# Substitutions in a nanobody against acetolactate synthase

The starting design is a 116-residue nanobody (VHH), and the prediction cannot place it with any confidence on its target, acetolactate synthase from Alphaproteobacteria (possibly a single domain of the enzyme). All structures and binding effects here are computed; none has been measured.

Target: MALPSGRLVTFHDSIRDDAGETLRFRFLEPDLGMVVEFVPYASLEADMRFLCEIYALDRLDGAASTQIFISISDRPVEFGTQDPDAAQVFEAYRPEDGACIWEGF

Starting nanobody: EVQLVESGGGLVQAGGSLGLSCSASGLISPAFFSGWYRQAPGKQREFVARISRRGSTDYADTVKGRFTISRDNAKNTVYLQMNSLKPEDTAVYYCSSTYTADFDYWGQGTLVTVSS

A model of the two together, with the target as the first chain:
């Protein structure tokens, strides 16, 4: 998938937690470790918001109060495990009227 | 390894108040999100409240105006102040914390019973 920044990511998987309030869409970018050193965070956030709006919003099937996590990682990490060597960025969004509202850091 | 421990549960009369705490142990920075969930007997676990690293908060409609989530980063502790309690608030309350996109930590739960 092409991002607004011109970078490419691939979809890895999606996870719905047991409480049903969070959907996680996890993407891969092998060069992410270098990207995060040179790309402003605002550009990374805009790219993740794009993934939320273009990819995640069409794949909602949860409760009315769904939270969406978008992540980009340099390698696949098995959900439920920790990999301290993996480079990762992630953000949370709330779907509202066809847009993803940034929950904020 | 991070461990989450809830405390402060108990029996309280309807209309009363109760404060819950969730203490984190282990080496941690502030969580991306911390939250409270609850599970009543025979029901699915439901969202109650969450707080982001920056302090942005969100609440379930059923608790808005009555419950307040807050955090003390120096103590690695998340709080849930519950006011104007109702019998339907009776549940086991769990805290949860998110540090990566790949894993959530959960506490063991603390029971809150609200009698009429």
């Amino acid at each position: 998938m092409a991002l607004p920044s011109g970078r490419l990511v691939t979809f890895h998987d999606s996870i719905r937690d047991d409480a049903g309030e969070t959907l996680r869409f996890r993407f891969l970018e092998p060069d992410l470790g270098m990207v995060v050193e040179f790309v402003p965070y605002a550009s990374l956030e805009a790219d993740m918001r794009f993934l939320c709006e273009i990819y995640a919003l069409d794949r909602l099937d949860g409760a009315a109060s769904t939270q969406i996590f978008i992540s980009i990682s340099d390698r696949p990490v098995e959900f439920g495990t920790q990999d301290p060597d993996a480079a990762q960025v992630f953000e949370a969004y709330r779907p509202e009227d066809g847009a993803c509202i940034w929950e904020g850091f | 390894e991070v461990q989450l421990v809830e405390s402060g549960g108990g029996l309280v009369q309807a209309g009363g108040s109760l404060g819950l705490s969730c203490s984190a142990s282990g080496l941690i920075s502030p969580a991306f999100f911390s939250g409270w969930y609850r599970q009543a007997p025979g029901k699915q676990r439901e969202f109650v409240a969450r707080i982001s690293r920056r302090g942005s908060t969100d609440y379930a409609d059923t608790v808005k105006g009555r419950f307040t989530i807050s955090r003390d980063n120096a103590k690695n502790t998340v709080y849930l102040q519950m006011n104007s309690l109702k019998p339907e608030d009776t549940a086991v309350y769990y805290c949860s914390s998110t540090y990566t996109a790949d894993f959530d930590y959960w506490g063991q739960g603390t029971l809150v019973t609200v009698s009429s």

Residues are numbered sequentially along each chain, not by an antibody scheme. Every substitution is in the binder, and each mutant is compared with the parent sequence, the best design up to that point.

## 1. A101I and D102S

Q: What do A101I and D102S, both in CDR3, do to binding?

A: They impair predicted binding. The pair adds a branched hydrophobic group and removes a negative charge. Neither parent nor mutant has a reliable pose, so contacts cannot explain the drop. The parent sequence stays.

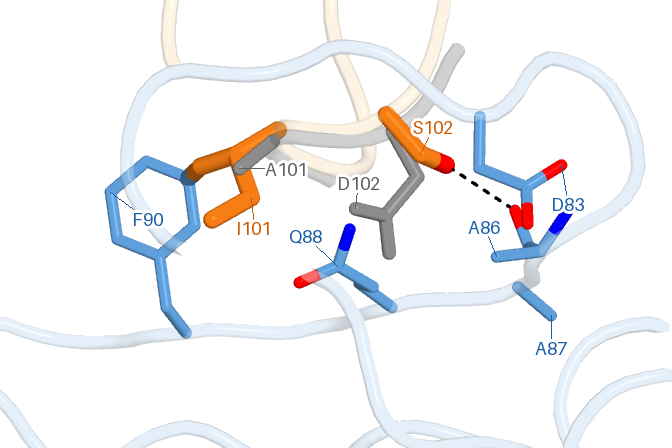
A101I and D102S near target D83, Q88 and F90, with the old binder laid onto the new pose; old side chains are gray, new ones orange and target residues blue. Here and below, any dashes link polar atoms that lie close in one sampled model; the description keeps to bonds found in a majority of the models.

## 2. D102S

Q: Is D102S on its own harmful or helpful to the complex?

A: Harmful, by prediction, and it is dropped. Serine is polar but uncharged, so the aspartate's charge may be useful, although the pose is too uncertain to identify a partner.

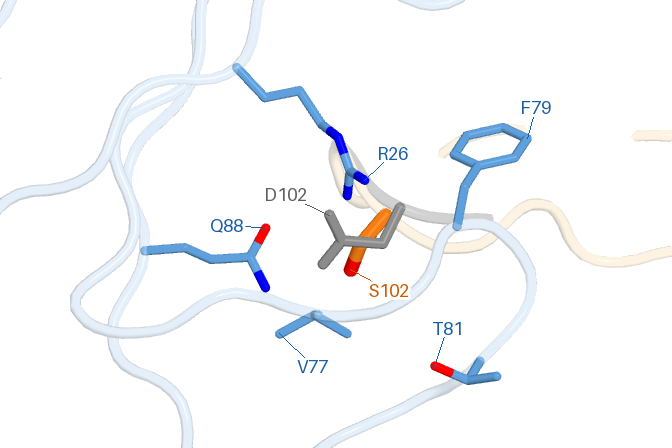
D102S with target R26, V77, F79, T81 and Q88.

## 3. D104S

Q: How would D104S change the binder's engagement with the target?

A: It weakens predicted engagement. A second CDR3 aspartate gives way to serine, again with no settled pose. This loop seems to benefit from its acidic groups, and D104 stays.

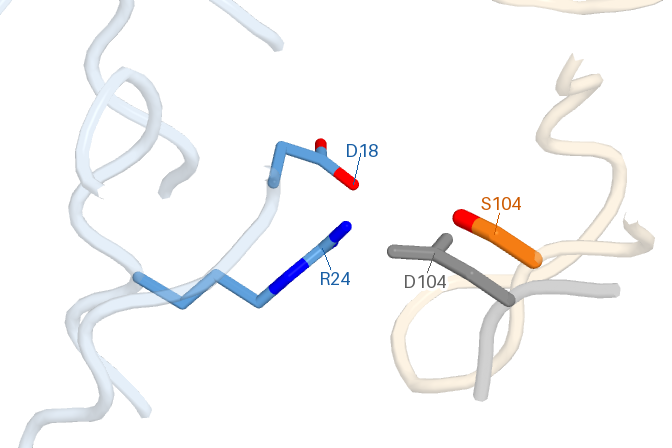
D104S with target D18 and R24.

## 4. R50Y and T100S

Q: Up, down or flat: binding after R50Y in CDR2 and T100S in CDR3?

A: About flat in the prediction. Trading a positive charge for an aromatic ring and trimming a methyl group leaves the placement unresolved. Neither substitution is adopted.

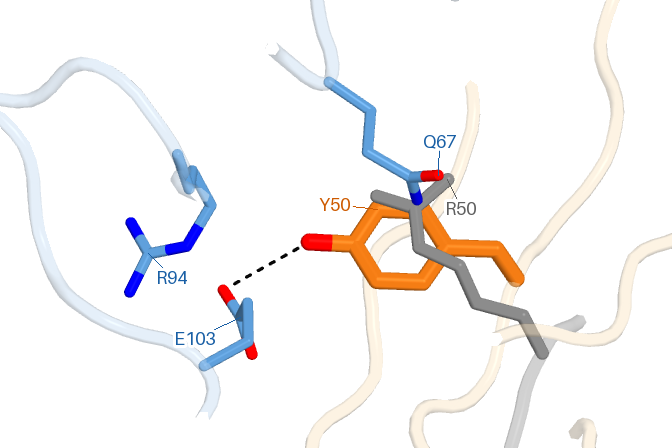
R50Y with target Q67, R94 and E103.

## 5. R53D and R54Q

Q: R53D with R54Q: keep or toss?

A: Toss; predicted binding worsens. Two CDR2 arginines become an acid and a neutral amide, which might suit this acid-rich target poorly. There are no dependable contacts to check, and the two effects cannot be separated.

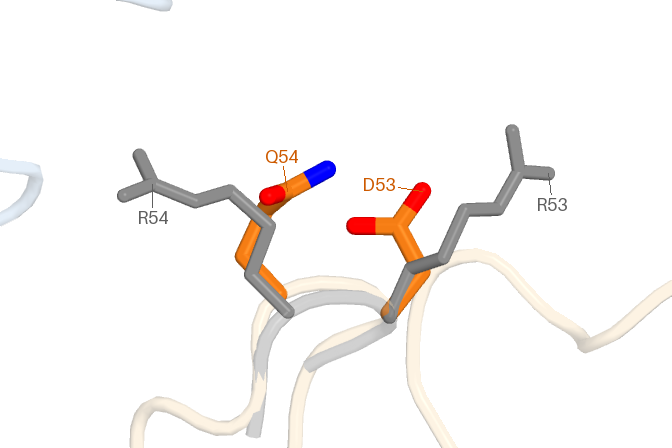
R53D and R54Q, with the old binder laid onto the new pose and no target residue close enough to draw.

## 6. T100S

Q: What does T100S alone do to binding?

A: It leaves predicted binding roughly unchanged. Serine keeps threonine's hydroxyl and gives up only a methyl group. The pose remains uncertain, and the parent sequence stands.

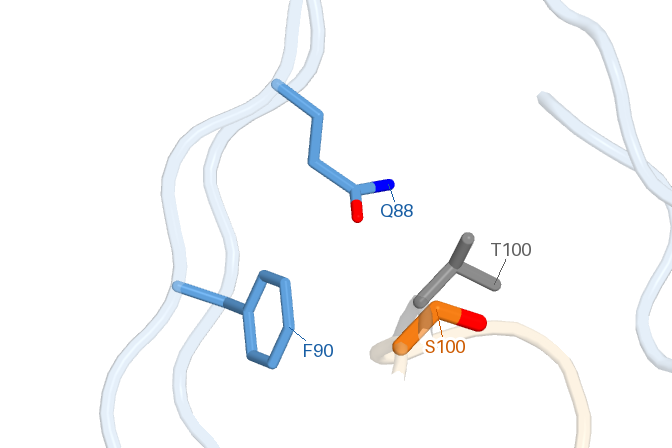
T100S with target Q88 and F90.

## 7. A101W

Q: Does A101W harm or help the complex?

A: It is predicted to harm it. Tryptophan may be too bulky or rigid for this CDR3 position, but no trustworthy pose shows a clash. Alanine remains.

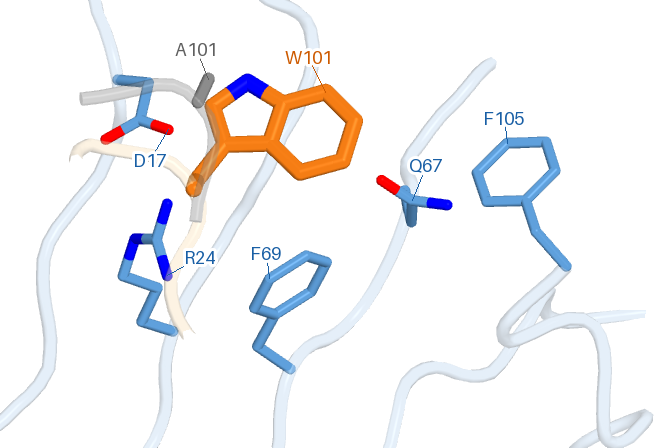
A101W near target D17, R24, Q67, F69 and F105, with the old binder laid onto the new pose.

## 8. T100V

Q: How would T100V alter engagement?

A: Modelled engagement weakens, so the mutant is set aside. Valine has nearly threonine's shape but lacks its hydroxyl. Since serine is tolerated, the hydroxyl may be what counts, though the uncertain pose cannot confirm it.

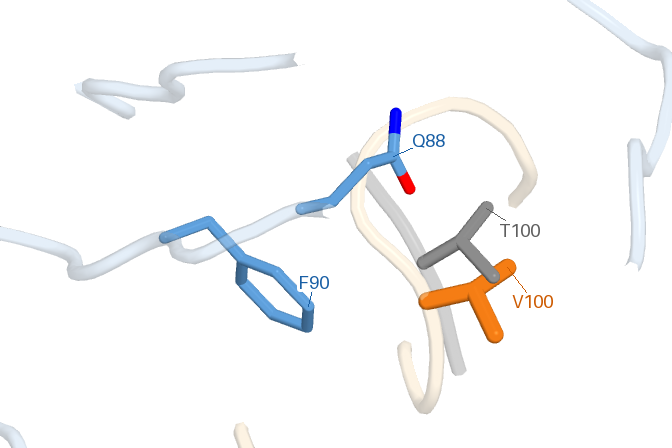
T100V with target Q88 and F90.

## 9. D58R

Q: Does binding go up, go down or stay flat after D58R in CDR2?

A: Up, by a large predicted margin, and a confident pose emerges. The binder's R58 forms a salt bridge with target E103, although it also lies near the like charge of target R94. Reversing the charge plausibly turns repulsion from an acidic surface into attraction. This mutant becomes the parent sequence.

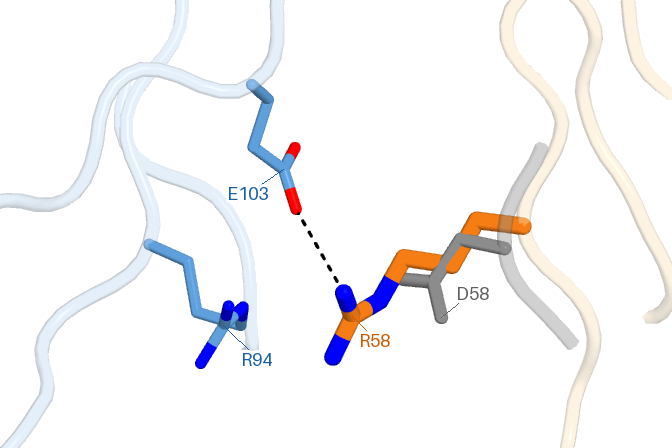
D58R with target R94 and E103.

## 10. F33E and A101M

Q: F33E in CDR1 with A101M in CDR3: keep or toss?

A: Keep; predicted binding improves. The binder's F33 rests against target F69 and A92, and E33 exchanges that packing for a hydrogen bond to target Q67. The binder's A101 hydrogen-bonds through its backbone to target R24 and Q88 and touches target F90. Methionine preserves all this and also reaches target F69 and S71, as a long, flexible side chain can across a strand surface. Neither substitution can be credited alone, and both enter the parent sequence.

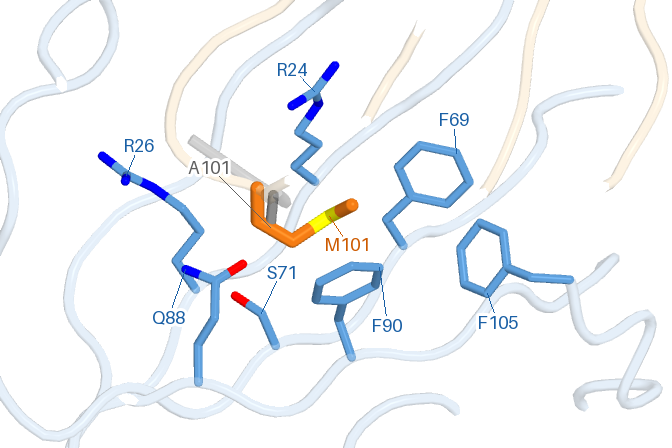
A101M with target R24, F69, S71, Q88 and F90.

## 11. T100S

Q: What does T100S do to binding in this parent sequence?

A: Predicted binding is again essentially unchanged. Threonine and serine both only graze target R24, Q88 and F90, so the methyl group appears to add little. T100 is retained.

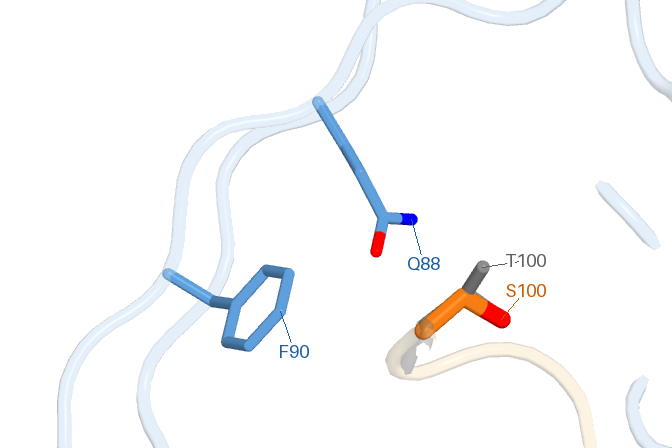
T100S beside target Q88 and F90.

## 12. D104E

Q: Is D104E helpful or harmful?

A: Very harmful in the prediction, and it is rejected. The binder's D104 makes a salt bridge with target R24, whereas the mutant can no longer be placed reliably. Glutamate has the same charge but is one carbon longer. Together with D104S, this suggests that the site needs both the charge and the short reach of aspartate.

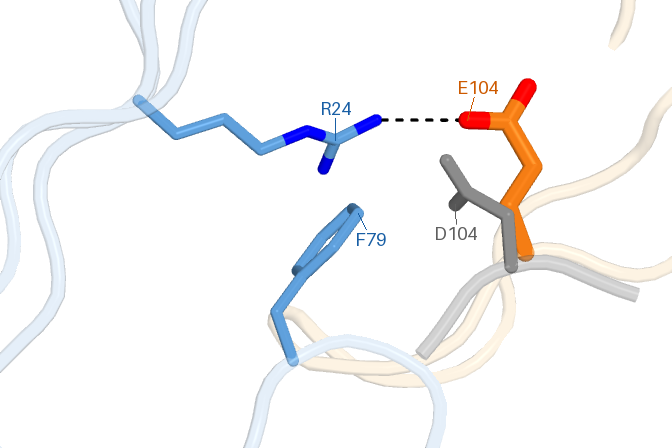
D104E with target R24 and F79.

## 13. R50N

Q: How would R50N change engagement with the target?

A: It sharply weakens predicted engagement. The binder's R50 forms a salt bridge with target E21, and both hydrogen-bonds to and lies against target Q67. With the shorter, neutral asparagine, confidence in the pose is lost. R50Y with T100S makes little difference in the starting design, perhaps because there is no settled interface there to disrupt. R50 stays.

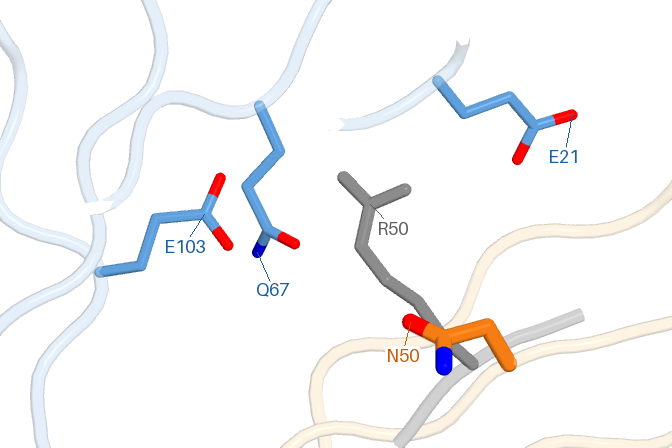
R50N with target E21, Q67 and E103.

## 14. T100H

Q: Up, down or flat: binding after T100H?

A: Far down, as computed, with no dependable pose left. The binder's T100 only brushes target R24, Q88 and F90, so lost contacts hardly explain this. The ring may crowd the interface or reshape CDR3. The serine and valine results also fit a preference for a small hydroxyl-bearing residue, and threonine stays.

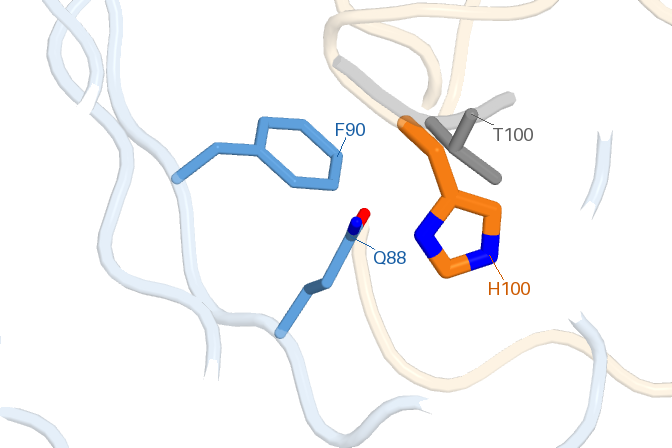
T100H with target Q88 and F90.

## 15. R50I

Q: R50I: keep or toss?

A: Toss; predicted binding worsens greatly and the pose becomes uncertain. Isoleucine can supply neither the salt bridge to target E21 nor the hydrogen bond to target Q67. With polar and hydrophobic replacements both faring badly in this parent, arginine's length and charge probably matter together.

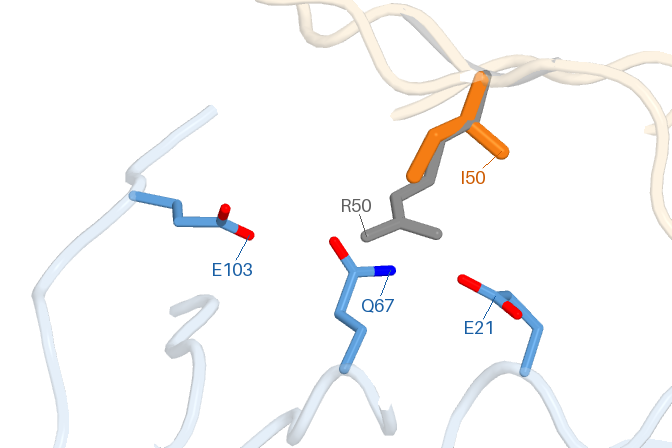
R50I near target E21, Q67 and E103, with the mutant laid onto the earlier design's pose.

## 16. T98I

Q: What does T98I in CDR3 do to binding?

A: It enhances predicted binding. The binder's T98 makes only glancing contact with target R24, while I98 settles against the ring of target F69. The binder's F32 also gains packing against target F69, E91 and A92. A larger nonpolar side chain seems to complete a hydrophobic cluster here, and this mutant becomes the parent sequence.

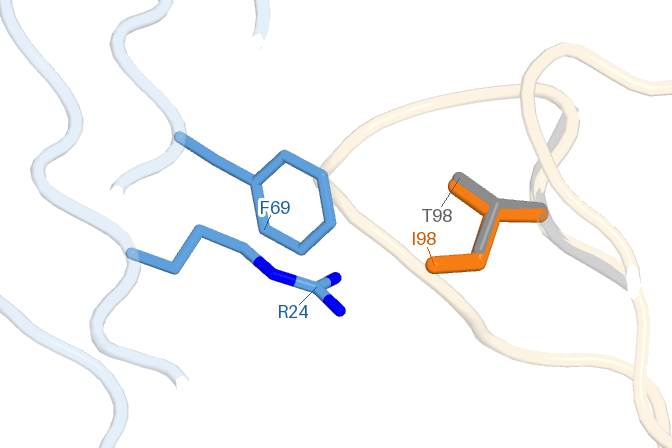
T98I with target R24 and F69.

## 17. S52N

Q: Is S52N in CDR2 harmful or helpful to the complex?

A: Neither; it is predicted to be roughly neutral. The binder's S52 lies against target F105, while N52 instead hydrogen-bonds to the backbone of target E103. Elsewhere, target T66 loses its hydrogen bond with binder R50 and its packing with binder R58. Gains and losses may cancel, and the parent sequence stays.

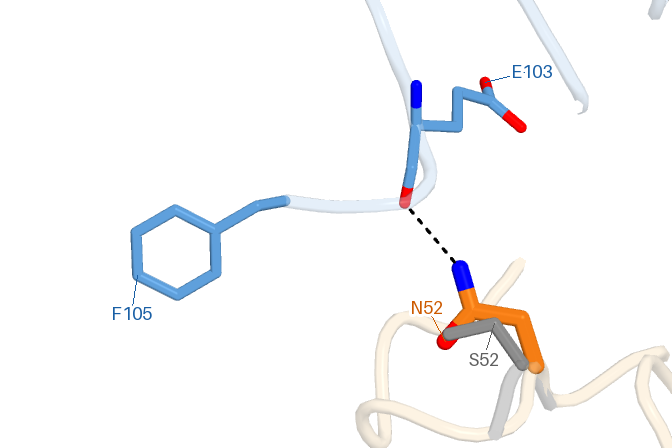
S52N with target E103 and F105.

## 18. S52N and M101A

Q: How would S52N together with M101A change engagement?

A: Predicted engagement is about the same, so neither is adopted. N52 again swaps target F105 for the backbone of target E103. The binder's A101 keeps the backbone hydrogen bonds to target R24 and Q88 and the contact with target F90, but gives up methionine's packing on target R24, F69, S71 and Q88.

Other binder residues may compensate: I98 now reaches target F90, F103 reaches target T81, and R50 trades its hydrogen bond to target T66 for a salt bridge with target E21. Since S52N alone is about neutral, methionine's extra packing appears dispensable in this setting.

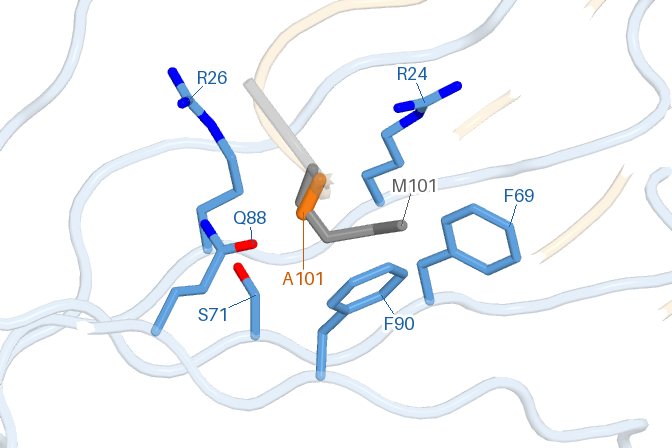
M101A with target R24, F69, S71, Q88 and F90.

## What this target wants from a binder

The best design carries F33E, D58R, T98I and A101M. It has a confident modelled interface and far better predicted binding than the start.

Final nanobody: EVQLVESGGGLVQAGGSLGLSCSASGLISPAFESGWYRQAPGKQREFVARISRRGSTRYADTVKGRFTISRDNAKNTVYLQMNSLKPEDTAVYYCSSIYTMDFDYWGQGTLVTVSS

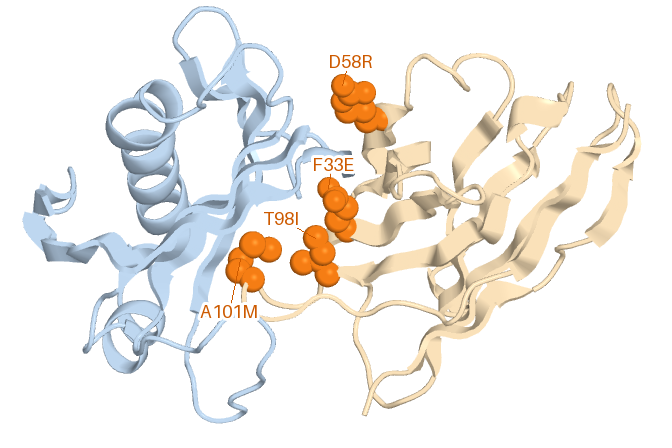
The whole final complex, with the target pale blue, the binder pale orange and the side chains that differ from the start as orange spheres.

The predictions favor long, positive side chains in CDR2. The binder's R58, source of the largest gain, now pairs with target E21 rather than E103 and hydrogen-bonds to target T66. The binder's R50 contacts target G20, T66 and Q67, and its R54 hydrogen-bonds to the backbone of target G104 and F105.

In CDR3, they favor short acids facing the target's arginines: binder D102 with target R26, and binder D104 with target R24. Between these charged regions, they favor nonpolar packing on target F69 and F90, supplied by binder F32, I98 and M101. At binder position 101, the backbone hydrogen bonds to target R24 and Q88 persist with either methionine or alanine.

Further modelled contacts come from binder E33 to target Q67, from framework Y37 and F47 to the target's D17–G20 stretch, and from binder F103 and Y105 to target Q82. These are not tested individually.

Binder position 100 appears to prefer threonine or serine, and position 52 accepts serine or asparagine. The predictions argue against aspartate at binder position 58, asparagine or isoleucine at 50, valine or histidine at 100, tryptophan at 101, serine in place of either CDR3 aspartate, and even the small step to glutamate at 104.